Scientist: The target is an ACT domain-containing protein from Acidaminobacter: MTKKLHAKVDHGVDGLIRVLSTLRRREFDVVGVEMEEHEGALWITLDAPDQTTDRALDHVRKLYGVHDVRWVR

The starting binder is: EEFEDVDAEFEGFAEKVREALEKYPGVRLKLQKFRDYVLVVIEKDGEEVLRVKAPYVDREEERFEKLKDIVLLVEILLRKN

Predicted complex (target, then binder):
């Protein structure tokens, strides 16, 4: 099952790197990434059971320069 | 082949990323320059796994910084662990 996380990141691609590194370190399966760097808008598609994906939100919300973290589908 | 949409001014970046991709089978990098932005697409086994739309910057130093960031993204996404 896939779920898409939305976030706003400061610092463009550096913000994206921070989010991806955290999700990979926590062993979430990232199957898709989409970003509009000008807007700082980031969408990450995870493939995981619904029960474990809520932890991904919590980990990302703690990151410096990352805001508005929410599921979008 | 995998870089046919890339403008000549990004050729050096494309070569560096191609070298990094040699250790990741089934991976393609596509770079496309539009008037106002650059589109970076990474595919694995024919499926798109990353798409970044970034503003195009005409300054050489900023282009090199973006190249380094993109190389890091490729390595994070394609590194096994």
């Amino acid at each position: 099952m896939t779920k898409k996380l939305h976030a706003k990141v400061d610092h463009g691609v550096d913000g994206l790197i921070r989010v991806l590194s955290t999700l990979r370190r926590r062993e979430f399966d990232v199957v898709g990434v989409e970003m509009e760097e000008h807007e700082g808008a980031l969408w990450i598609t995870l493939d995981a059971p619904d029960q474990t994906t809520d932890r991904a939100l919590d980990h990302v919300r703690k990151l410096y320069g990352v805001h508005d973290v929410r599921w979008v589908r | 082949e995998e870089f046919e949409d890339v403008d000549a001014e990004f050729e050096g970046f494309a070569e560096k990323v191609r070298e990094a991709l040699e250790k990741y089978p089934g991976v393609r990098l596509k770079l496309q320059k539009f008037r106002d932005y650059v589109l970076v697409v990474i595919e694995k086994d024919g499926e798109e796994v990353l798409r970044v739309k970034a503003p195009y910057v005409d300054r050489e130093e900023e282009r090199f910084e973006k190249l380094k960031d993109i190389v890091l993204l490729v390595e994070i996404l394609l590194r096994k662990n």

Colleague: All structures and binding effects here are computed, and would need experiments to confirm them.

Scientist: Does binding get worse or better with V49A, L73A and L77P in the binder?

Colleague: Far worse, most likely. Binder Val49 pairs its backbone with target Val33, and Leu73 rests against target Leu16 and Ile17, but the variant has no reliable bound model. Alanine may leave a cavity and proline may disrupt the second helix, though their effects can't be separated.

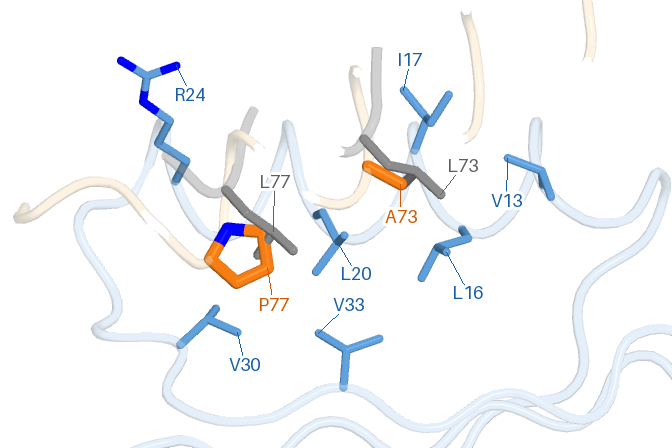
L73A and L77P, with old side chains gray and new ones orange, near target Val13, Leu16, Ile17, Leu20, Arg24, Val30 and Val33 in blue. In every panel, a dashed line is a polar contact in that particular model; only those that persist from model to model count as bonds in the text.

Scientist: Does binding survive D69E, L73I and L77F intact?

Colleague: No, it is predicted to weaken sharply. Binder Glu69 loses target Ile17 and lies near target Glu37 as well as Asp14. Ile73 adds target Val13, and Phe77 presses against target Val30 through Val33, a stretch leucine only grazes. Charge repulsion or crowding may outweigh the added contact.

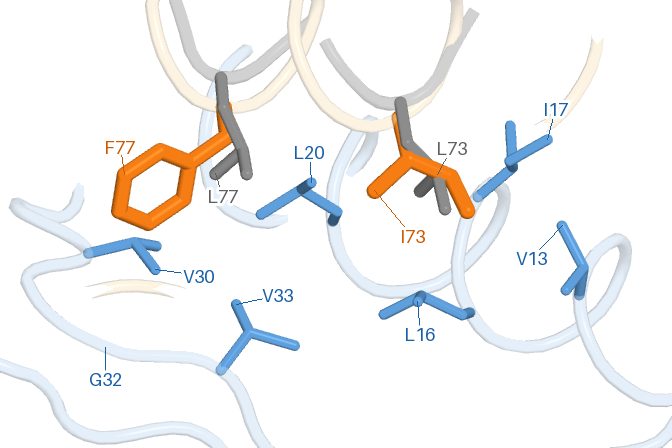
L77F and L73I near target Val13, Leu16, Ile17, Leu20 and Val33.

Scientist: With K53A, I70V and I76A, does the binder become less sticky?

Colleague: Yes, less sticky in the prediction. Binder Ala53 loses target Glu36, and Ala76 loses target Leu20. Although Val70 reaches target Leu16 and Ile17, the binder shifts, and its Lys66 trades a salt bridge with target Glu37 for one with Asp14. Smaller side chains may fill the site poorly.

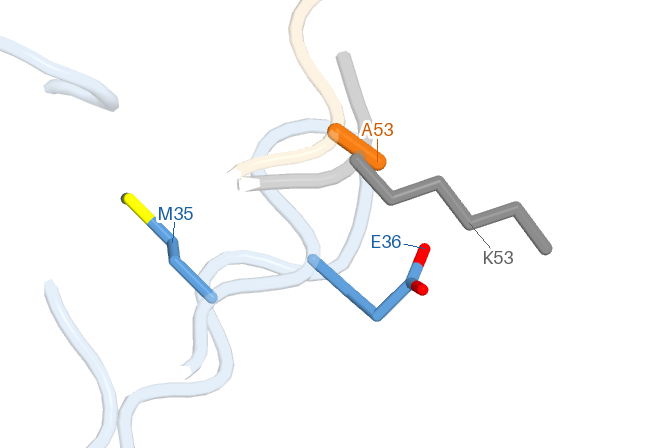
K53A beside target Met35 and Glu36.

Scientist: Is binding enhanced by E48L, I76L and L77I?

Colleague: No, predicted binding is diminished. Binder Leu48 stays peripheral, Leu76 keeps target Leu20 and Arg24 while adding a backbone hydrogen bond to the latter, and Ile77 meets target Val33. These contacts don't explain the loss.

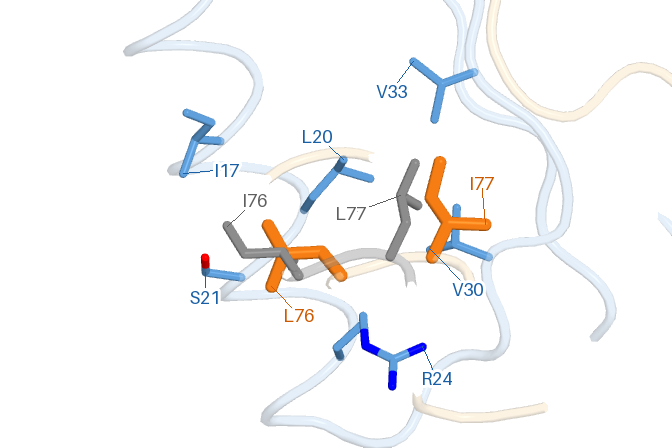
I76L and L77I near target Leu20, Arg24, Val30 and Val33.

Scientist: Is binding worse or better with K53H and L73V?

Colleague: Most likely neither, so the starting design remains the current lead. Binder His53 keeps the backbone hydrogen bonds to target Met35 and Glu37 and adds a bond to Met35's backbone. Val73 retains target Leu16 and Ile17 and gains Leu20, suggesting that this patch accepts a smaller hydrophobic residue.

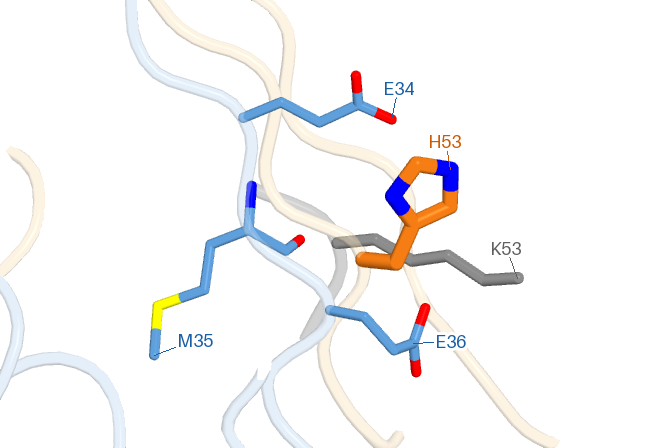
K53H beside target Glu34, Met35 and Glu36.

Scientist: Does binding hold up under R59T and L73I?

Colleague: Yes, and it is predicted to improve, making this the current lead. Binder Ile73 touches target Val13 and Leu20 in addition to Leu16 and Ile17, so its branched shape may suit that nonpolar helix face. Loop position 59 has no lasting target contact either way, but could still contribute.

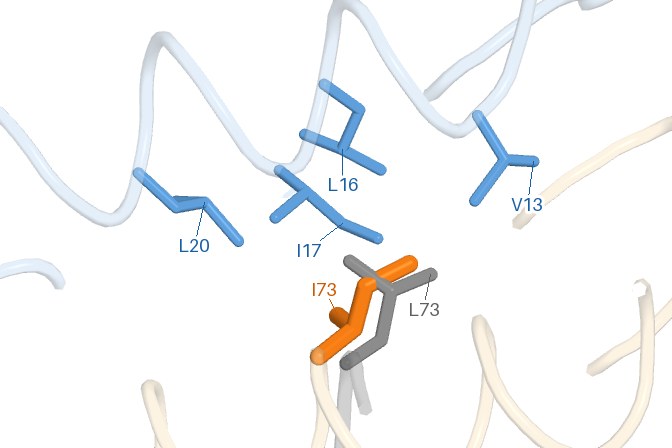
L73I among target Val13, Leu16, Ile17 and Leu20.

Scientist: Do V52L, I76L and R79D make the binder less sticky?

Colleague: No, it is predicted to become much stickier, and all three carry forward. Binder Leu52 keeps target Met35 and extends to Val13, while Leu76 keeps target Leu20 but releases Arg24. Asp79 loses a backbone hydrogen bond to target Arg24, yet removes a positive charge near it. Fuller packing and less repulsion are both plausible. I76L also appears in an earlier losing round, so its own effect is unclear.

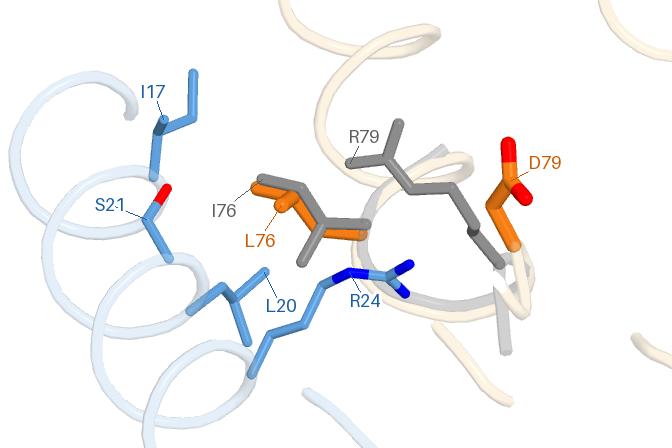
I76L and R79D near target Ile17, Leu20, Ser21 and Arg24.

Scientist: Do D7P, E43L and K53L enhance binding?

Colleague: No, modelled binding is essentially unaltered. Binder positions 7 and 43 stay off the interface. Leu53, like lysine, lies against target Glu36 and pairs with Met35 and Glu37 through its backbone, which needs no particular side chain charge.

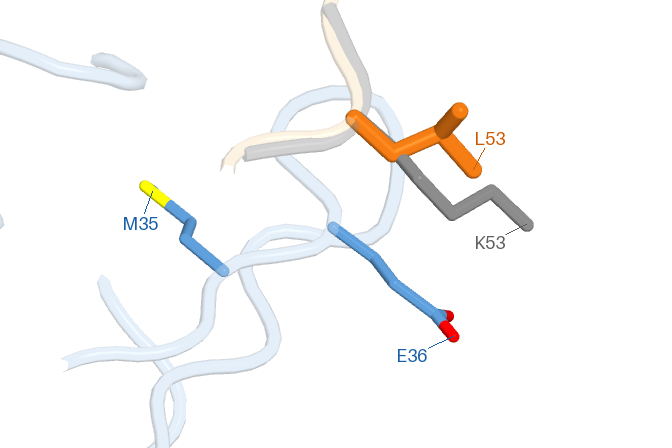
K53L beside target Met35 and Glu36.

Scientist: Do L50R and L77I make binding worse or better?

Colleague: Much worse, most likely. In the current lead, Leu50 covers target Val33, and Leu77 meets target Leu20, Val30 and Val33. The variant can't be placed confidently on the target. Burying arginine's charge in that oily cluster is a plausible cause, though L77I may share the blame.

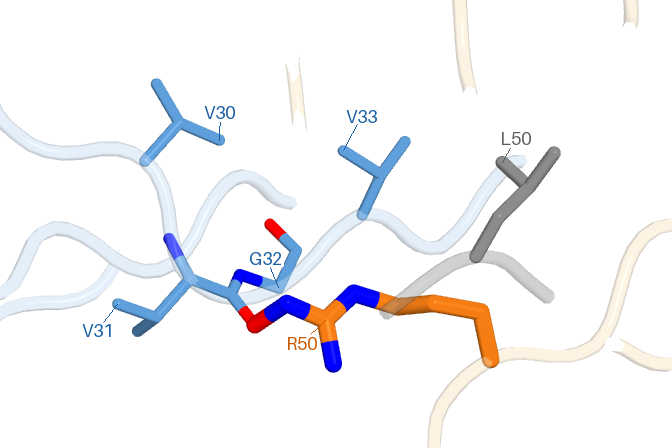
L50R near target Val30, Val31, Gly32 and Val33.

Scientist: Does binding survive F10L and E75D intact?

Colleague: Yes, and it improves in the model, so both enter the current lead. Binder Glu75 only brushes target Arg24, whereas Asp75 makes a backbone hydrogen bond to it. Position 10, in the binder's first helix, has no steady contact but might adjust the fold. Neither substitution is tested alone.

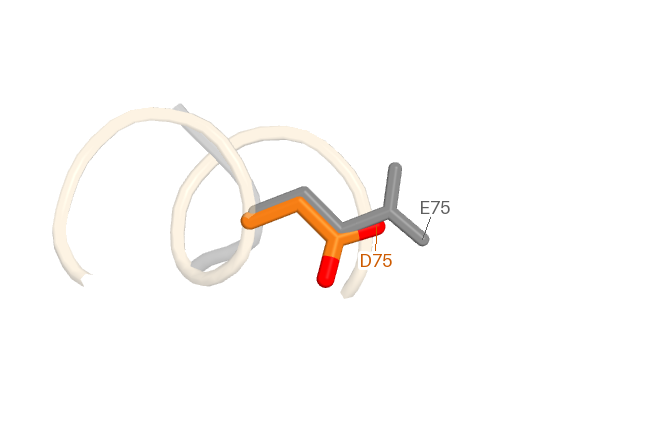
E75D, with no target residue close enough to be drawn.

Scientist: With L50I, R51F and K53S, is the binder less sticky?

Colleague: Yes, it is expected to be less sticky. Binder Phe51 and Ser53 preserve the backbone pairing and the contacts with target Glu34 and Glu36. Ile50, however, scarcely reaches target Val33, so losing leucine's fit there may be the cost.

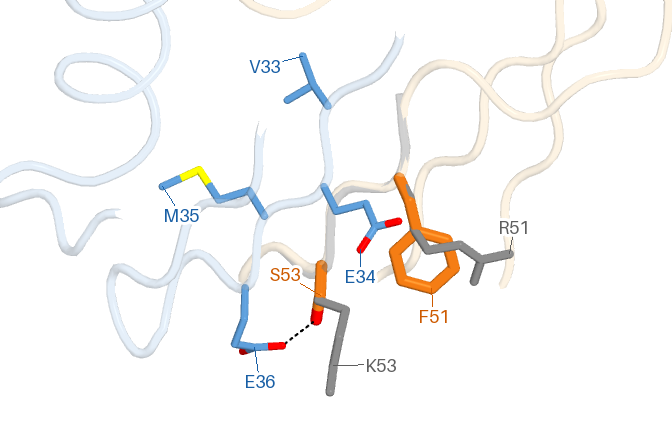
K53S and R51F along target Val33, Glu34, Met35 and Glu36.

Scientist: Is binding enhanced by V17I and E19K?

Colleague: No, it is computed to be essentially unchanged. Both positions lie in the binder's first helix and make no lasting target contact before or after.

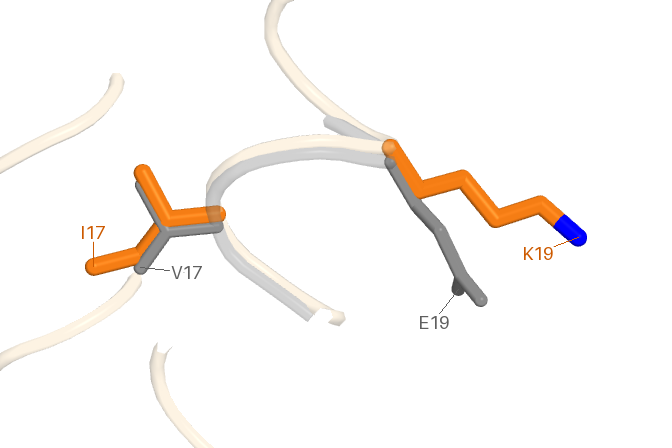
V17I and E19K, with no target residue near enough to show.

Scientist: Does binding get worse or better with L39I, I73L and L76E?

Colleague: Far worse, most likely. Binder position 39 stays off the interface, and Leu73 keeps target Val13, Leu16 and Ile17. Glu76 gains a backbone hydrogen bond to target Arg24 as Asp75 loses its own, and puts a carboxylate against nonpolar target Leu20. That mismatch may be costly, as may reversing L73I.

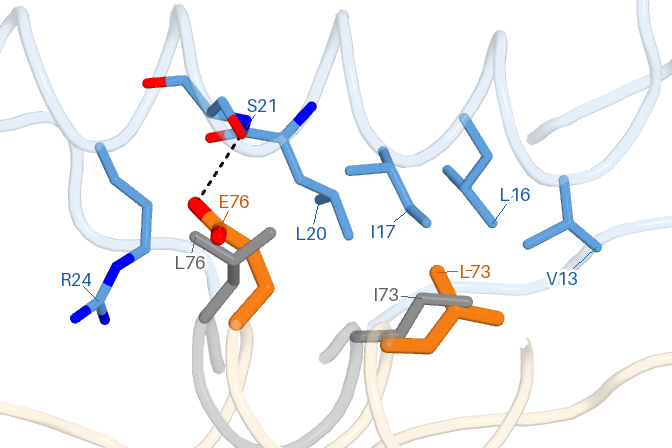
I73L and L76E near target Val13, Leu16, Ile17, Leu20 and Arg24.

Scientist: Does binding come through Y37F and K53L intact?

Colleague: Yes, intact, with no predicted gain. Binder Phe37, on the second strand, makes a new contact with target His38, while Asp69 loses target Ile17. Leu53 again preserves lysine's contacts.

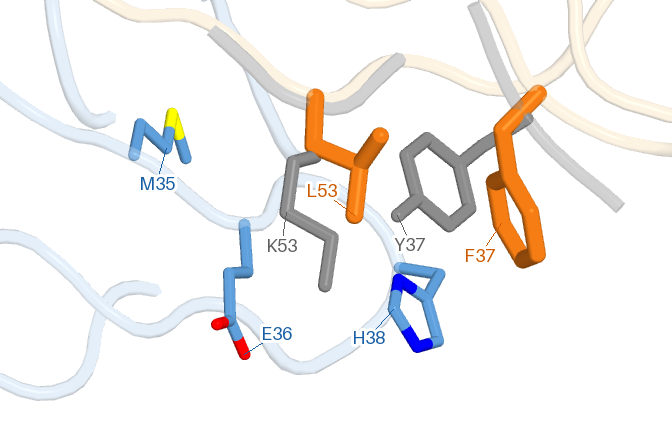
K53L and Y37F near target Met35, Glu36 and His38.

Scientist: Does the binder become less sticky with V49M and L52P?

Colleague: Yes, far less sticky by prediction, and no dependable bound structure emerges. In the current lead, Val49 pairs with target Val33, and Leu52 sits against target Val13 and Met35. Proline lacks an amide hydrogen and fits strands poorly, so it may distort the pairing strand, although Met49 could also matter.

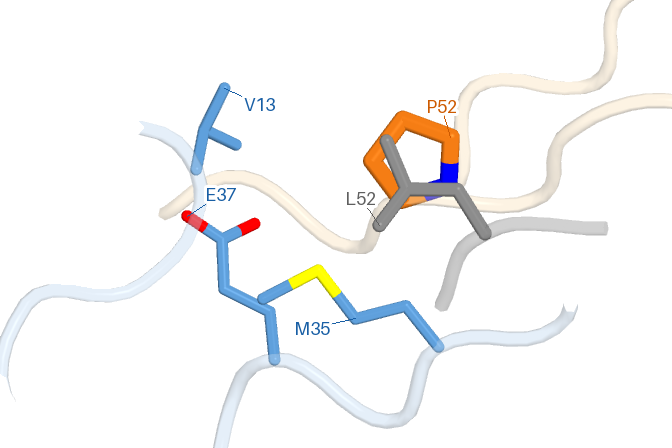
L52P near target Val13, Met35 and Glu37.

Scientist: Do E48Q, P55A and L72M enhance binding?

Colleague: No, expected binding is about the same. Binder Gln48 remains peripheral, Ala55 keeps target Glu37 and adds a backbone hydrogen bond to it, and Met72 replaces leucine against target Ile17. These positions seem to tolerate modest changes.

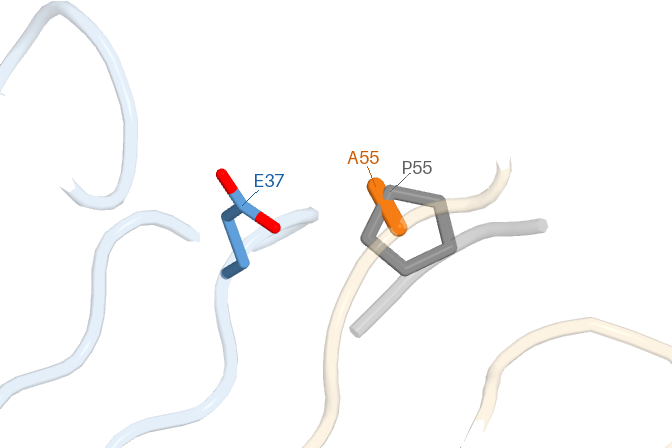
P55A beside target Glu37.

Scientist: Is binding worse or better with E48Y and L76T?

Colleague: Worse, most likely. Binder Tyr48 only skims target Val31 and Gly32. Thr76 still meets target Leu20 and adds a backbone hydrogen bond to Arg24, but being smaller and more polar, it may cover that surface less well. Binder Leu52 also loses target Val13.

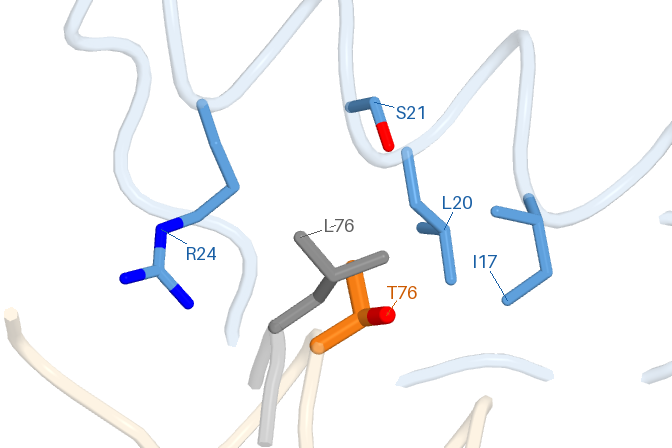
L76T near target Ile17, Leu20, Ser21 and Arg24.

Scientist: Does binding survive K53A, D69K and L72E intact?

Colleague: Yes, intact but no better in the model, so the current lead stands. Binder Lys69 turns a like-charge encounter with target Asp14 into a salt bridge, and Ala53 keeps lysine's contacts. Glu72 puts a charge against nonpolar target Ile17, which might cancel a benefit.

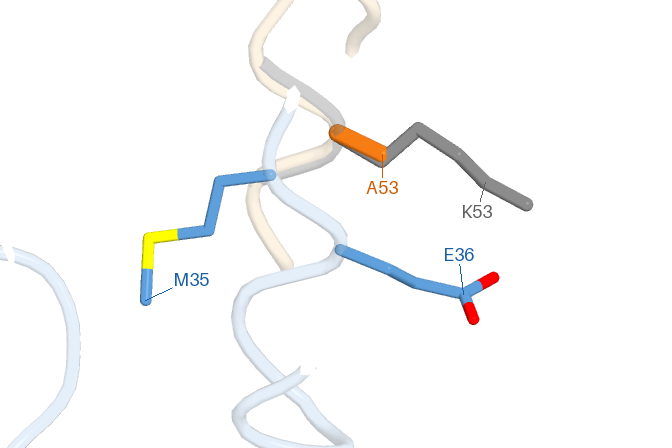
K53A beside target Met35 and Glu36.

Scientist: With F3E, E47K and D69K, does the binder become less sticky?

Colleague: No, it is predicted to become stickier, and all three are kept. Binder Lys69 again bridges to target Asp14 while touching Val13 and Ile17, this time with binder Leu72 and Lys53 retained. Charge pairing is a plausible explanation, though binder Glu3 and Lys47 may contribute without steady target contacts.

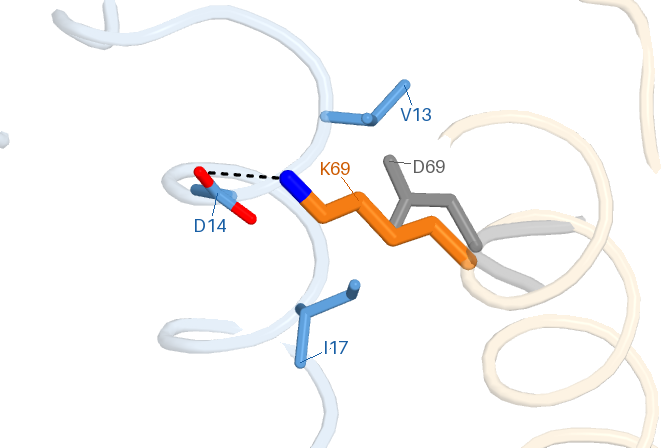
D69K near target Val13, Asp14 and Ile17.

Scientist: Which design is best overall?

Colleague: The one carrying F3E, F10L, E47K, V52L, R59T, D69K, L73I, E75D, I76L and R79D. It has a confidently modelled interface and is predicted to bind far better than the start: EEEEDVDAELEGFAEKVREALEKYPGVRLKLQKFRDYVLVVIEKDGKEVLRLKAPYVDTEEERFEKLKKIVLIVDLLLDKN

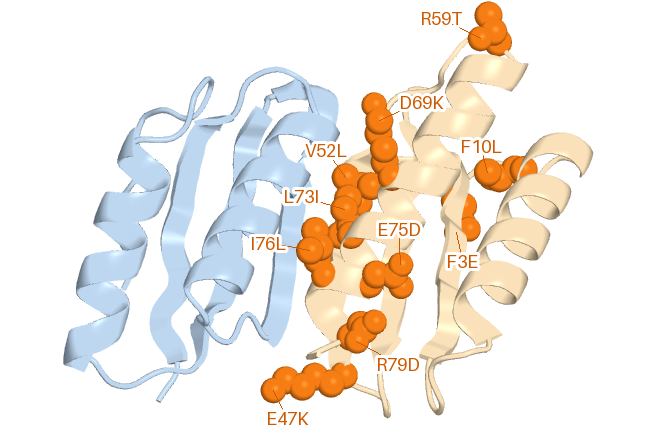
The final complex, with the target pale blue, the binder pale orange and side chains that differ from the start as orange spheres.

Scientist: What does this target want from a binder?

Colleague: The predictions favor a strand whose positions 49, 51 and 53 pair through the backbone with target Val33, Met35 and Glu37, with considerable side chain freedom at 53. Beside it they favor aliphatic packing: binder Leu50 and Leu77 against target Val33, binder Leu52 against target Val13 and Met35, and binder Leu72, Ile73 and Leu76 over the target helix from Val13 to Leu20.

Around that core, they favor binder lysines at 66, 69 and 80 opposite target Glu37, Asp14 and Asp29, and backbone hydrogen bonds from binder positions 75, 79 and 81 to target Arg24. Because substitutions come in groups, individual preferences remain inferences. The predictions argue against proline within the pairing strand or contact helix, charge at binder position 50, small or polar residues at 76, and possibly aromatic bulk at 77.